The starting design was a 71-residue minibinder that laid two helices across a mostly loop-covered face of its target, a DUF2513 domain-containing protein from Alphaproteobacteria.

Target: MKRDDDLIRCLLLKMEESEYSDYVCSLTIGSEPEEEREYFHLQLLSDAGYVLETGHHSGVFRLTNQGYDYLNTIRDGEIWNKTKVAAKGVGGGTFEIIKDIATAYIKAELKLRLGLDL

Starting binder: SKAAQKAEIARLNAMLKTLYAIIQSQHAQGNERRAAGKDDDPESKEKRAQVKFFIEVYRQTWNRLYEVVNA

This is the structural model for those sequences.
């Protein structure tokens, strides 16, 4: 199953926007392909430390501080679109590469708007 | 027996689907209340506690299903 970085961003945004700290993924035997796809991406986020599955194979997740920090770099839609294009140009990216690219675009924006040289 | 195991798996699987739907509906309603600035009243506080309870039942139901499948 191929990693979908747009789905990952969507999941992080949804978890942040909720008043609830728990995000519940559908877990069933014989689940639909889209339910399996969502759980797979939540597991990838958990492997990276961006979410925590609370309990073993519970389907219940919370957002971690590391997940908040990653989301902050990719939250803006224009920065995210530029980041995706740049990451594709270097053969795709790990979460760390995506974060570094997004951070570079954020710094460039700050320089243009505020005159800061970060 | 295998017939009893299969029936229990089907029952637990149906419970998980029902609990998931309840939790998603309660989350959606709670997020609407928060966006409308109506999340401080006693009813909203009770609804948040109910969702937490349903999530705990969801965890236990899944753990039970996992045990039955892997017994």
């Amino acid at each position: 199953m191929k990693r979908d970085d747009d789905l990952i961003r969507c999941l992080l945004l949804k978890m942040e926007e909720s008043e609830y700290s728990d995000y519940v993924c559908s877990l069933t035997i014989g689940s639909e392909p889209e339910e399996e796809r969502e759980y797979f991406h939540l597991q990838l986020l958990s492997d990276a430390g961006y979410v925590l599955e609370t309990g073993h194979h519970s389907g219940v997740f919370r957002l971690t501080n590391q997940g908040y920090d990653y989301l902050n770099t990719i939250r803006d839609g224009e920065i995210w679109n530029k980041t995706k294009v740049a990451a594709k140009g270097v053969g795709g990216g790990t979460f760390e590469i995506i974060k570094d690219i997004a951070t570079a675009y954020i710094k460039a924006e700050l320089k243009l708007r505020l005159g800061l040289d970060l | 027996s295998k017939a009893a195991q299969k029936a229990e798996i089907a029952r637990l699987n149906a419970m998980l689907k029902t609990l998931y739907a309840i939790i998603q509906s309660q989350h959606a309603q709670g997020n609407e209340r928060r966006a409308a600035g109506k999340d401080d009243d006693p009813e909203s506080k009770e609804k948040r506690a109910q969702v937490k309870f349903f999530i705990e039942v969801y965890r236990q139901t899944w753990n039970r299903l996992y045990e039955v499948v892997n017994a």

On the first helix, binder Y20 lay over target V24, C25 and S26. On the second, binder Y58, R59 and W62 combined side-chain contact with hydrogen bonds to the target's backbone. Every structure and outcome here was computed, not measured. Each round made substitutions in the parent sequence, the best binder up to that point.

Round 1 tested N13I, replacing an asparagine that touched target I29 and hydrogen-bonded to its backbone. The variant ranked better and became the parent sequence. The isoleucine found no lasting partner, but binder L16 reached target L27, and binder R59 formed a salt bridge with target D22. The benefit may have come from how the whole binder settled.

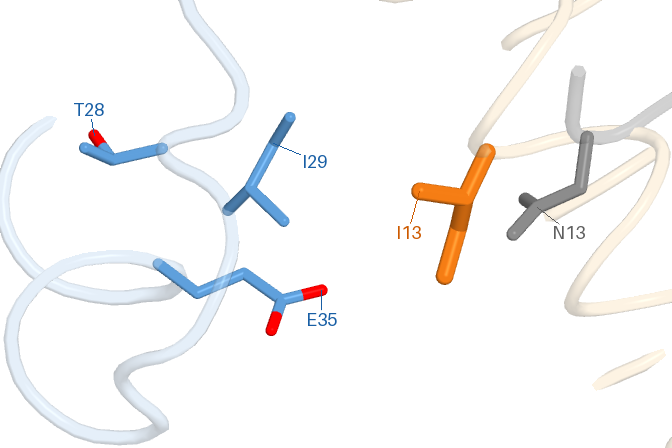
N13I near target T28, I29 and E35, with the old side chain gray, the new one orange and target residues blue. These views use one predicted model apiece and draw its polar contacts as dashes; a bond that most other predictions lack is treated as absent in the text.

In round 2, H27F+V51L changed two residues that both rested against target Y20. Predicted affinity was higher, and both substitutions were kept. F27 and L51 still met that tyrosine, while F27 added a backbone hydrogen bond with it and a contact with target V24. More hydrophobic surroundings probably suited the ring, though neither substitution was tested alone.

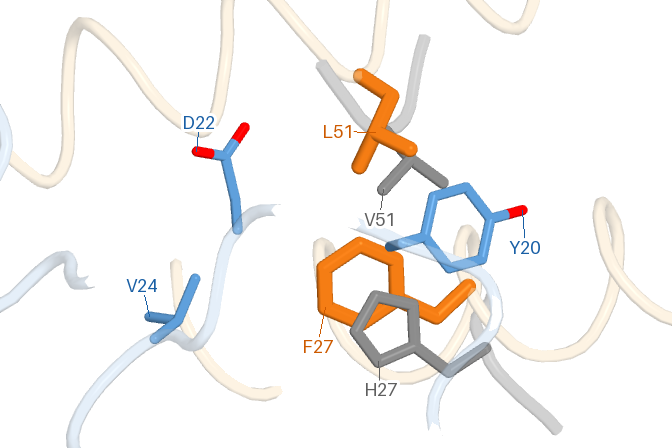
H27F+V51L beside target Y20, D22 and V24.

Round 3 applied I13N to the isoleucine, which in the current parent sequence touched target L27. The modelled interaction got much weaker. Asparagine recovered its hydrogen bond to target I29, but the binder shifted and lost the salt bridge to target D22. That hydrogen bond apparently came with a less favorable overall fit.

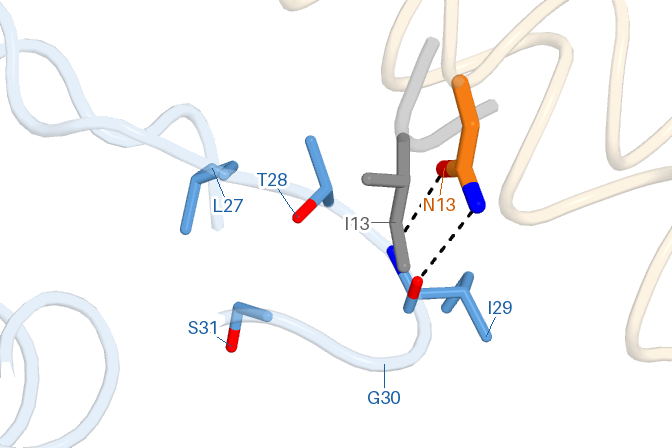
I13N alongside the target loop from L27 to S31.

Round 4, I13Y+R34E, altered the residues lying against target L27 and E19, respectively. The pair ranked worse. Y13 reached target L27 and I29, while E34 put a negative charge next to target E19. Repulsion was a plausible cause, although the tyrosine's bulk could also have contributed.

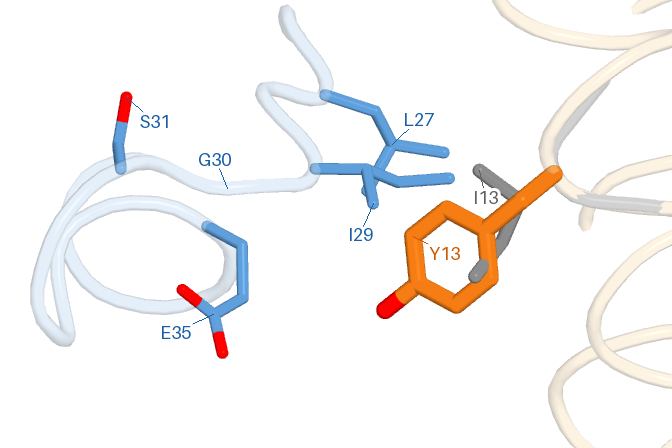
I13Y among target L27, I29, G30, S31 and E35.

Round 5 combined Y20W+Y58F. Binder Y20 had covered target V24 through S26, and binder Y58 had touched V24 and hydrogen-bonded to the C25 backbone. This variant ranked far worse. It could not be placed reliably on the target, so no new contacts could be assigned. Tryptophan's extra bulk, phenylalanine's missing hydroxyl or both may have been responsible.

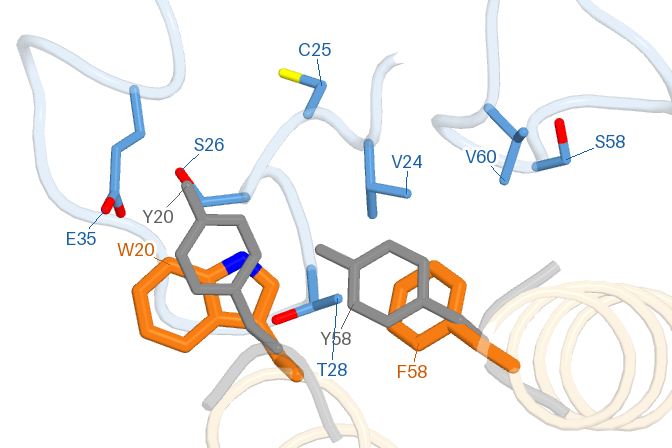
Y20W+Y58F with target residues including V24, C25, S26 and V60.

In round 6, F27R replaced the ring that met target Y20 and V24. The substitution was predicted to diminish binding. Arginine gave up both contacts for a hydrogen bond to the backbone of target D22, suggesting that nonpolar coverage was worth more here than a polar link.

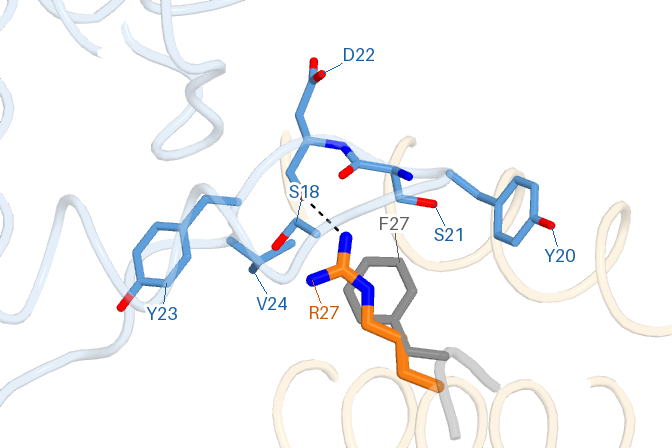
F27R near target Y20, D22 and V24.

Round 7 tried N63Y, where the asparagine hydrogen-bonded to the backbone of target H56 and shared a main-chain hydrogen bond with target H57. The modelled interface deteriorated sharply. Tyrosine kept the main-chain bond but merely leaned on H56. A large ring was probably a poor replacement for a short polar group so close to the loop.

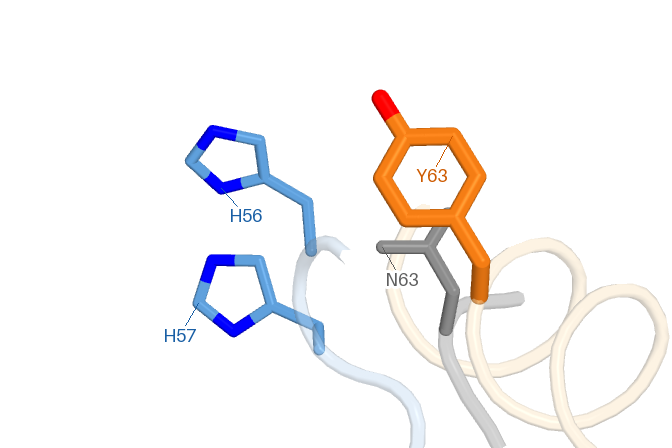
N63Y next to target H56 and H57.

Round 8 brought F27L+N31L. Binder F27 had contacted target Y20 and V24, while binder N31 only grazed target E19 and Y20. Predicted affinity was much lower. L27 retained contact with target Y20 but lost V24 and the backbone hydrogen bond, and L31 met target E19. Losing the ring and putting a greasy group beside a charge could each have been costly.

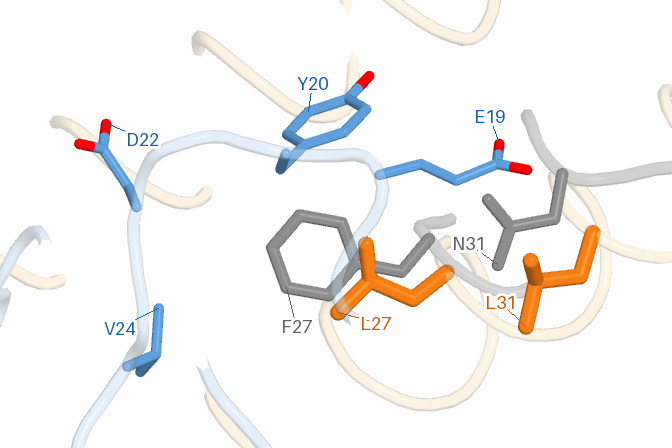
F27L+N31L facing target E19, Y20, D22 and V24.

In round 9, Q24M+F27I changed the same phenylalanine along with a glutamine that skimmed target V24. The modelled interaction got weaker. Methionine remained marginal, and I27 touched only target Y20. This again hinted at a preference for phenylalanine at position 27, though the two effects could not be separated.

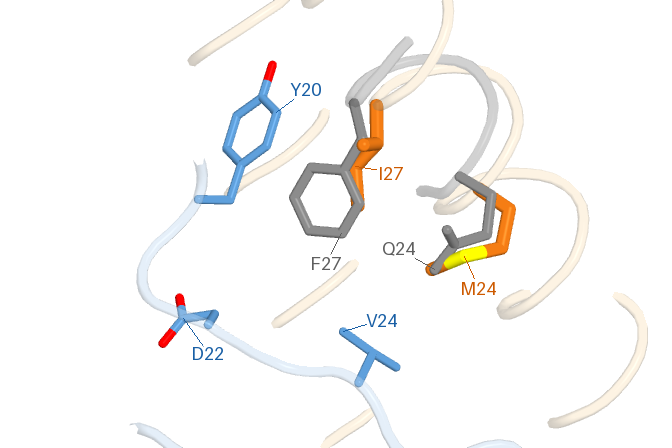
Q24M+F27I with target Y20, D22 and V24.

Round 10 used L65A to shorten a leucine in faint contact with target L27. The design ranked worse. Alanine just brushed target I29, which binder W62 and Y66 now reached, and binder V69 lost target P33. These mixed changes offered no clear explanation.

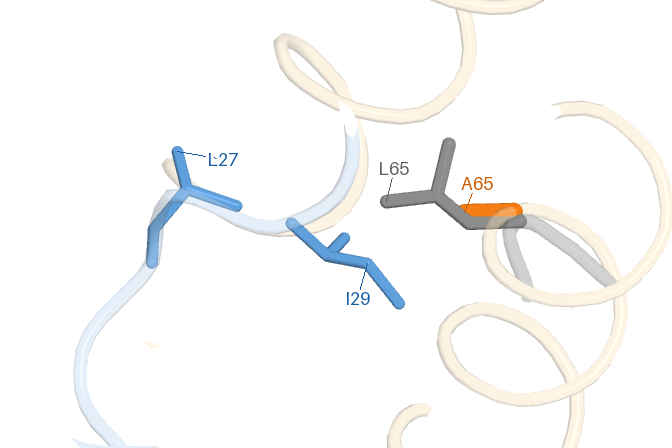
L65A near target L27 and I29.

Round 11 made Q26N, at a glutamine on the fringe of target Y20. Predicted affinity was about the same, and the parent sequence stayed in place. Asparagine was equally peripheral, so the length of this side chain seemed to matter little.

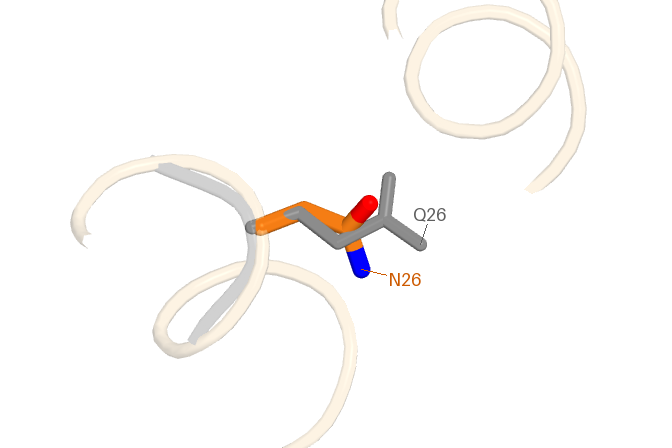
Q26N, with no target residue near enough to draw.

In round 12, Y66R exchanged a tyrosine that sat against target H57. The substitution was predicted to diminish binding greatly. No dependable arrangement of the complex emerged, leaving the cause uncertain, but a flexible, charged side chain may have been unable to replace the flat ring.

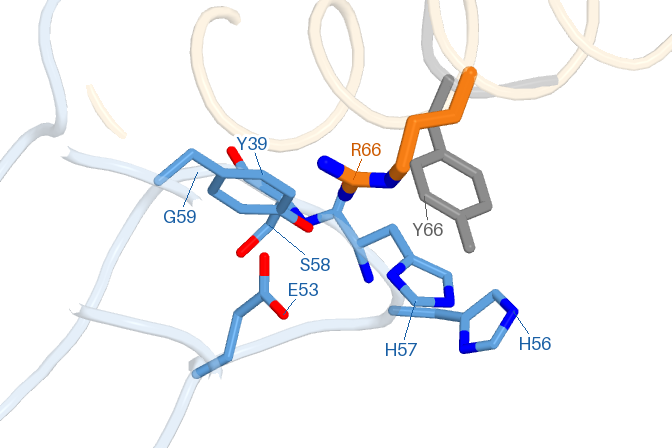
Y66R overlaid on the parent sequence's pose, near target Y39, E53 and H56 through G59.

Round 13 tested W62K+N63S. The tryptophan had spanned target C25, L27, Y39, S58 and G59, and the asparagine had bonded to the backbone of target H56 and H57. The modelled interface deteriorated. Lysine kept L27 and S58 and hydrogen-bonded to the H57 backbone, while serine held the bond to H56. A narrow, charged chain plausibly filled the tryptophan's space poorly, but this round alone could not assign the loss.

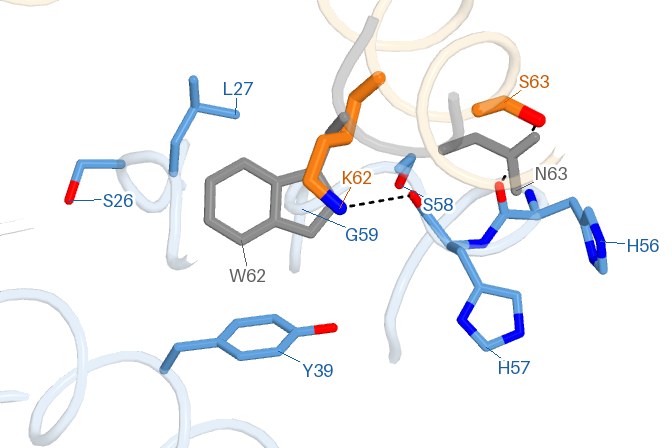
W62K+N63S amid target S26, L27, Y39 and H56 through G59.

Round 14 made N63S alone, again replacing the asparagine bonded to target H56 and H57. It was predicted to boost binding and joined the parent sequence. Serine preserved both hydrogen bonds, binder I13 and L16 moved from target L27 to T28, and binder I9 reached target G30. The smaller side chain may have let the helices settle more comfortably. The result also pointed to W62K as the liability in round 13.

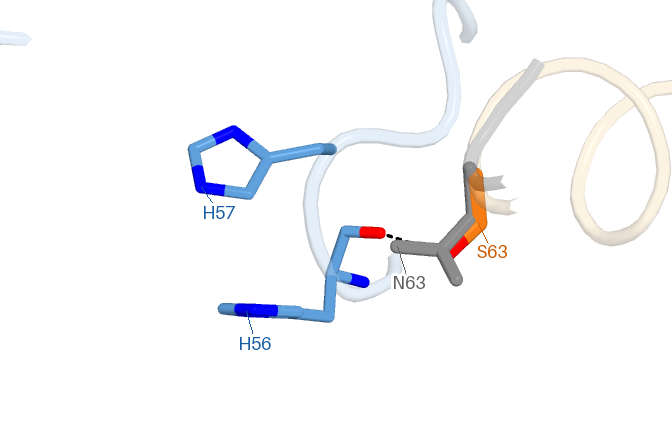
N63S beside target H56 and H57.

Round 15 introduced F54N at a phenylalanine with no persistent contact to the target. Predicted affinity was lower. Asparagine made none either, although binder Y66 lost touch with target Y39. Direct contacts did not explain the result; asparagine's poor helix-forming tendency might have played a part.

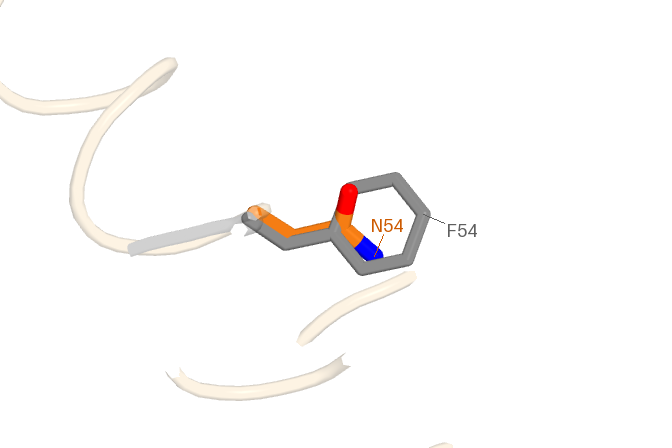
F54N, with no target residue within drawing range.

In round 16, I13S replaced the isoleucine now resting on target T28. The modelled interaction got weaker. Serine only grazed target I29, and binder I9 and Y58 lost target G30 and V60, respectively. As with asparagine, a polar residue here seemed to support the fit less well.

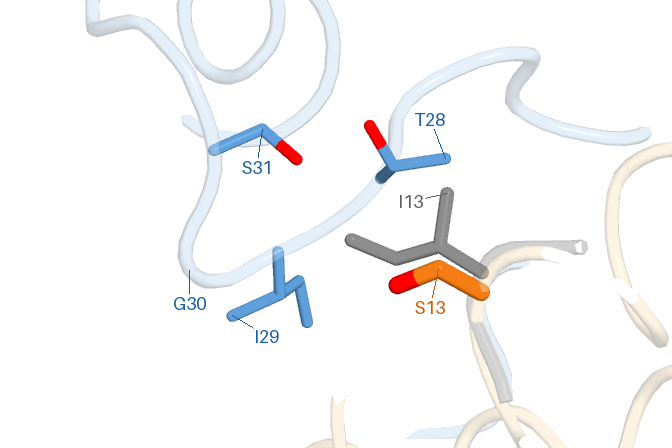
I13S by target T28, I29, G30 and S31.

The best design overall came from round 14 and carried N13I+H27F+V51L+N63S. It ranked far better than the start, and its interface was predicted with confidence.

Final binder: SKAAQKAEIARLIAMLKTLYAIIQSQFAQGNERRAAGKDDDPESKEKRAQLKFFIEVYRQTWSRLYEVVNA

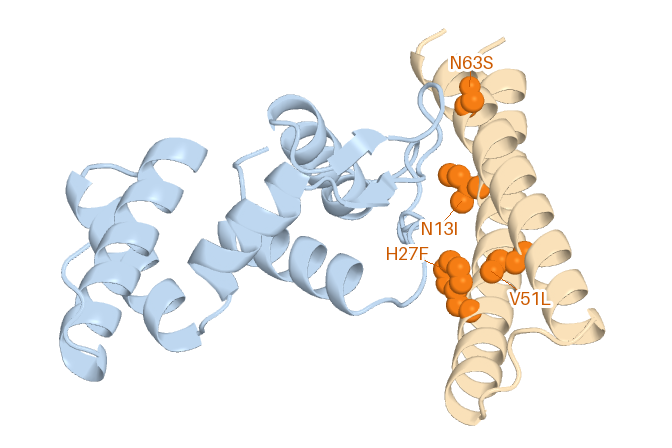
The final complex, with the target pale blue, the binder pale orange and side chains that differ from the start as orange spheres.

For this target, the predictions favored hydrophobic and aromatic side chains spread over the loops, supported by hydrogen bonds to exposed backbone. On the binder's first helix, that meant a medium-sized nonpolar I13 by target T28, Y20 over target V24 through S26, and an aromatic F27 against target Y20, joined there by L51 from the second helix. Further along the binder, Y58 offered a hydroxyl to target C25, and positively charged R59 engaged target D22 and T54. The broad ring of W62 bridged two target loops, a small polar S63 bonded to target H56 and H57, and aromatic Y66 met target I29, Y39 and H57.

The predictions disfavored small polar residues at binder position 13, positive charges in place of the rings at 27, 62 and 66, and a bulky ring at 63. They also favored retaining binder F54 and L65, despite little or no direct contact when tested. Evidence from paired substitutions argued more tentatively against an acid near target E19, aliphatic replacements for binder F27, and changing binder Y20 and Y58 together.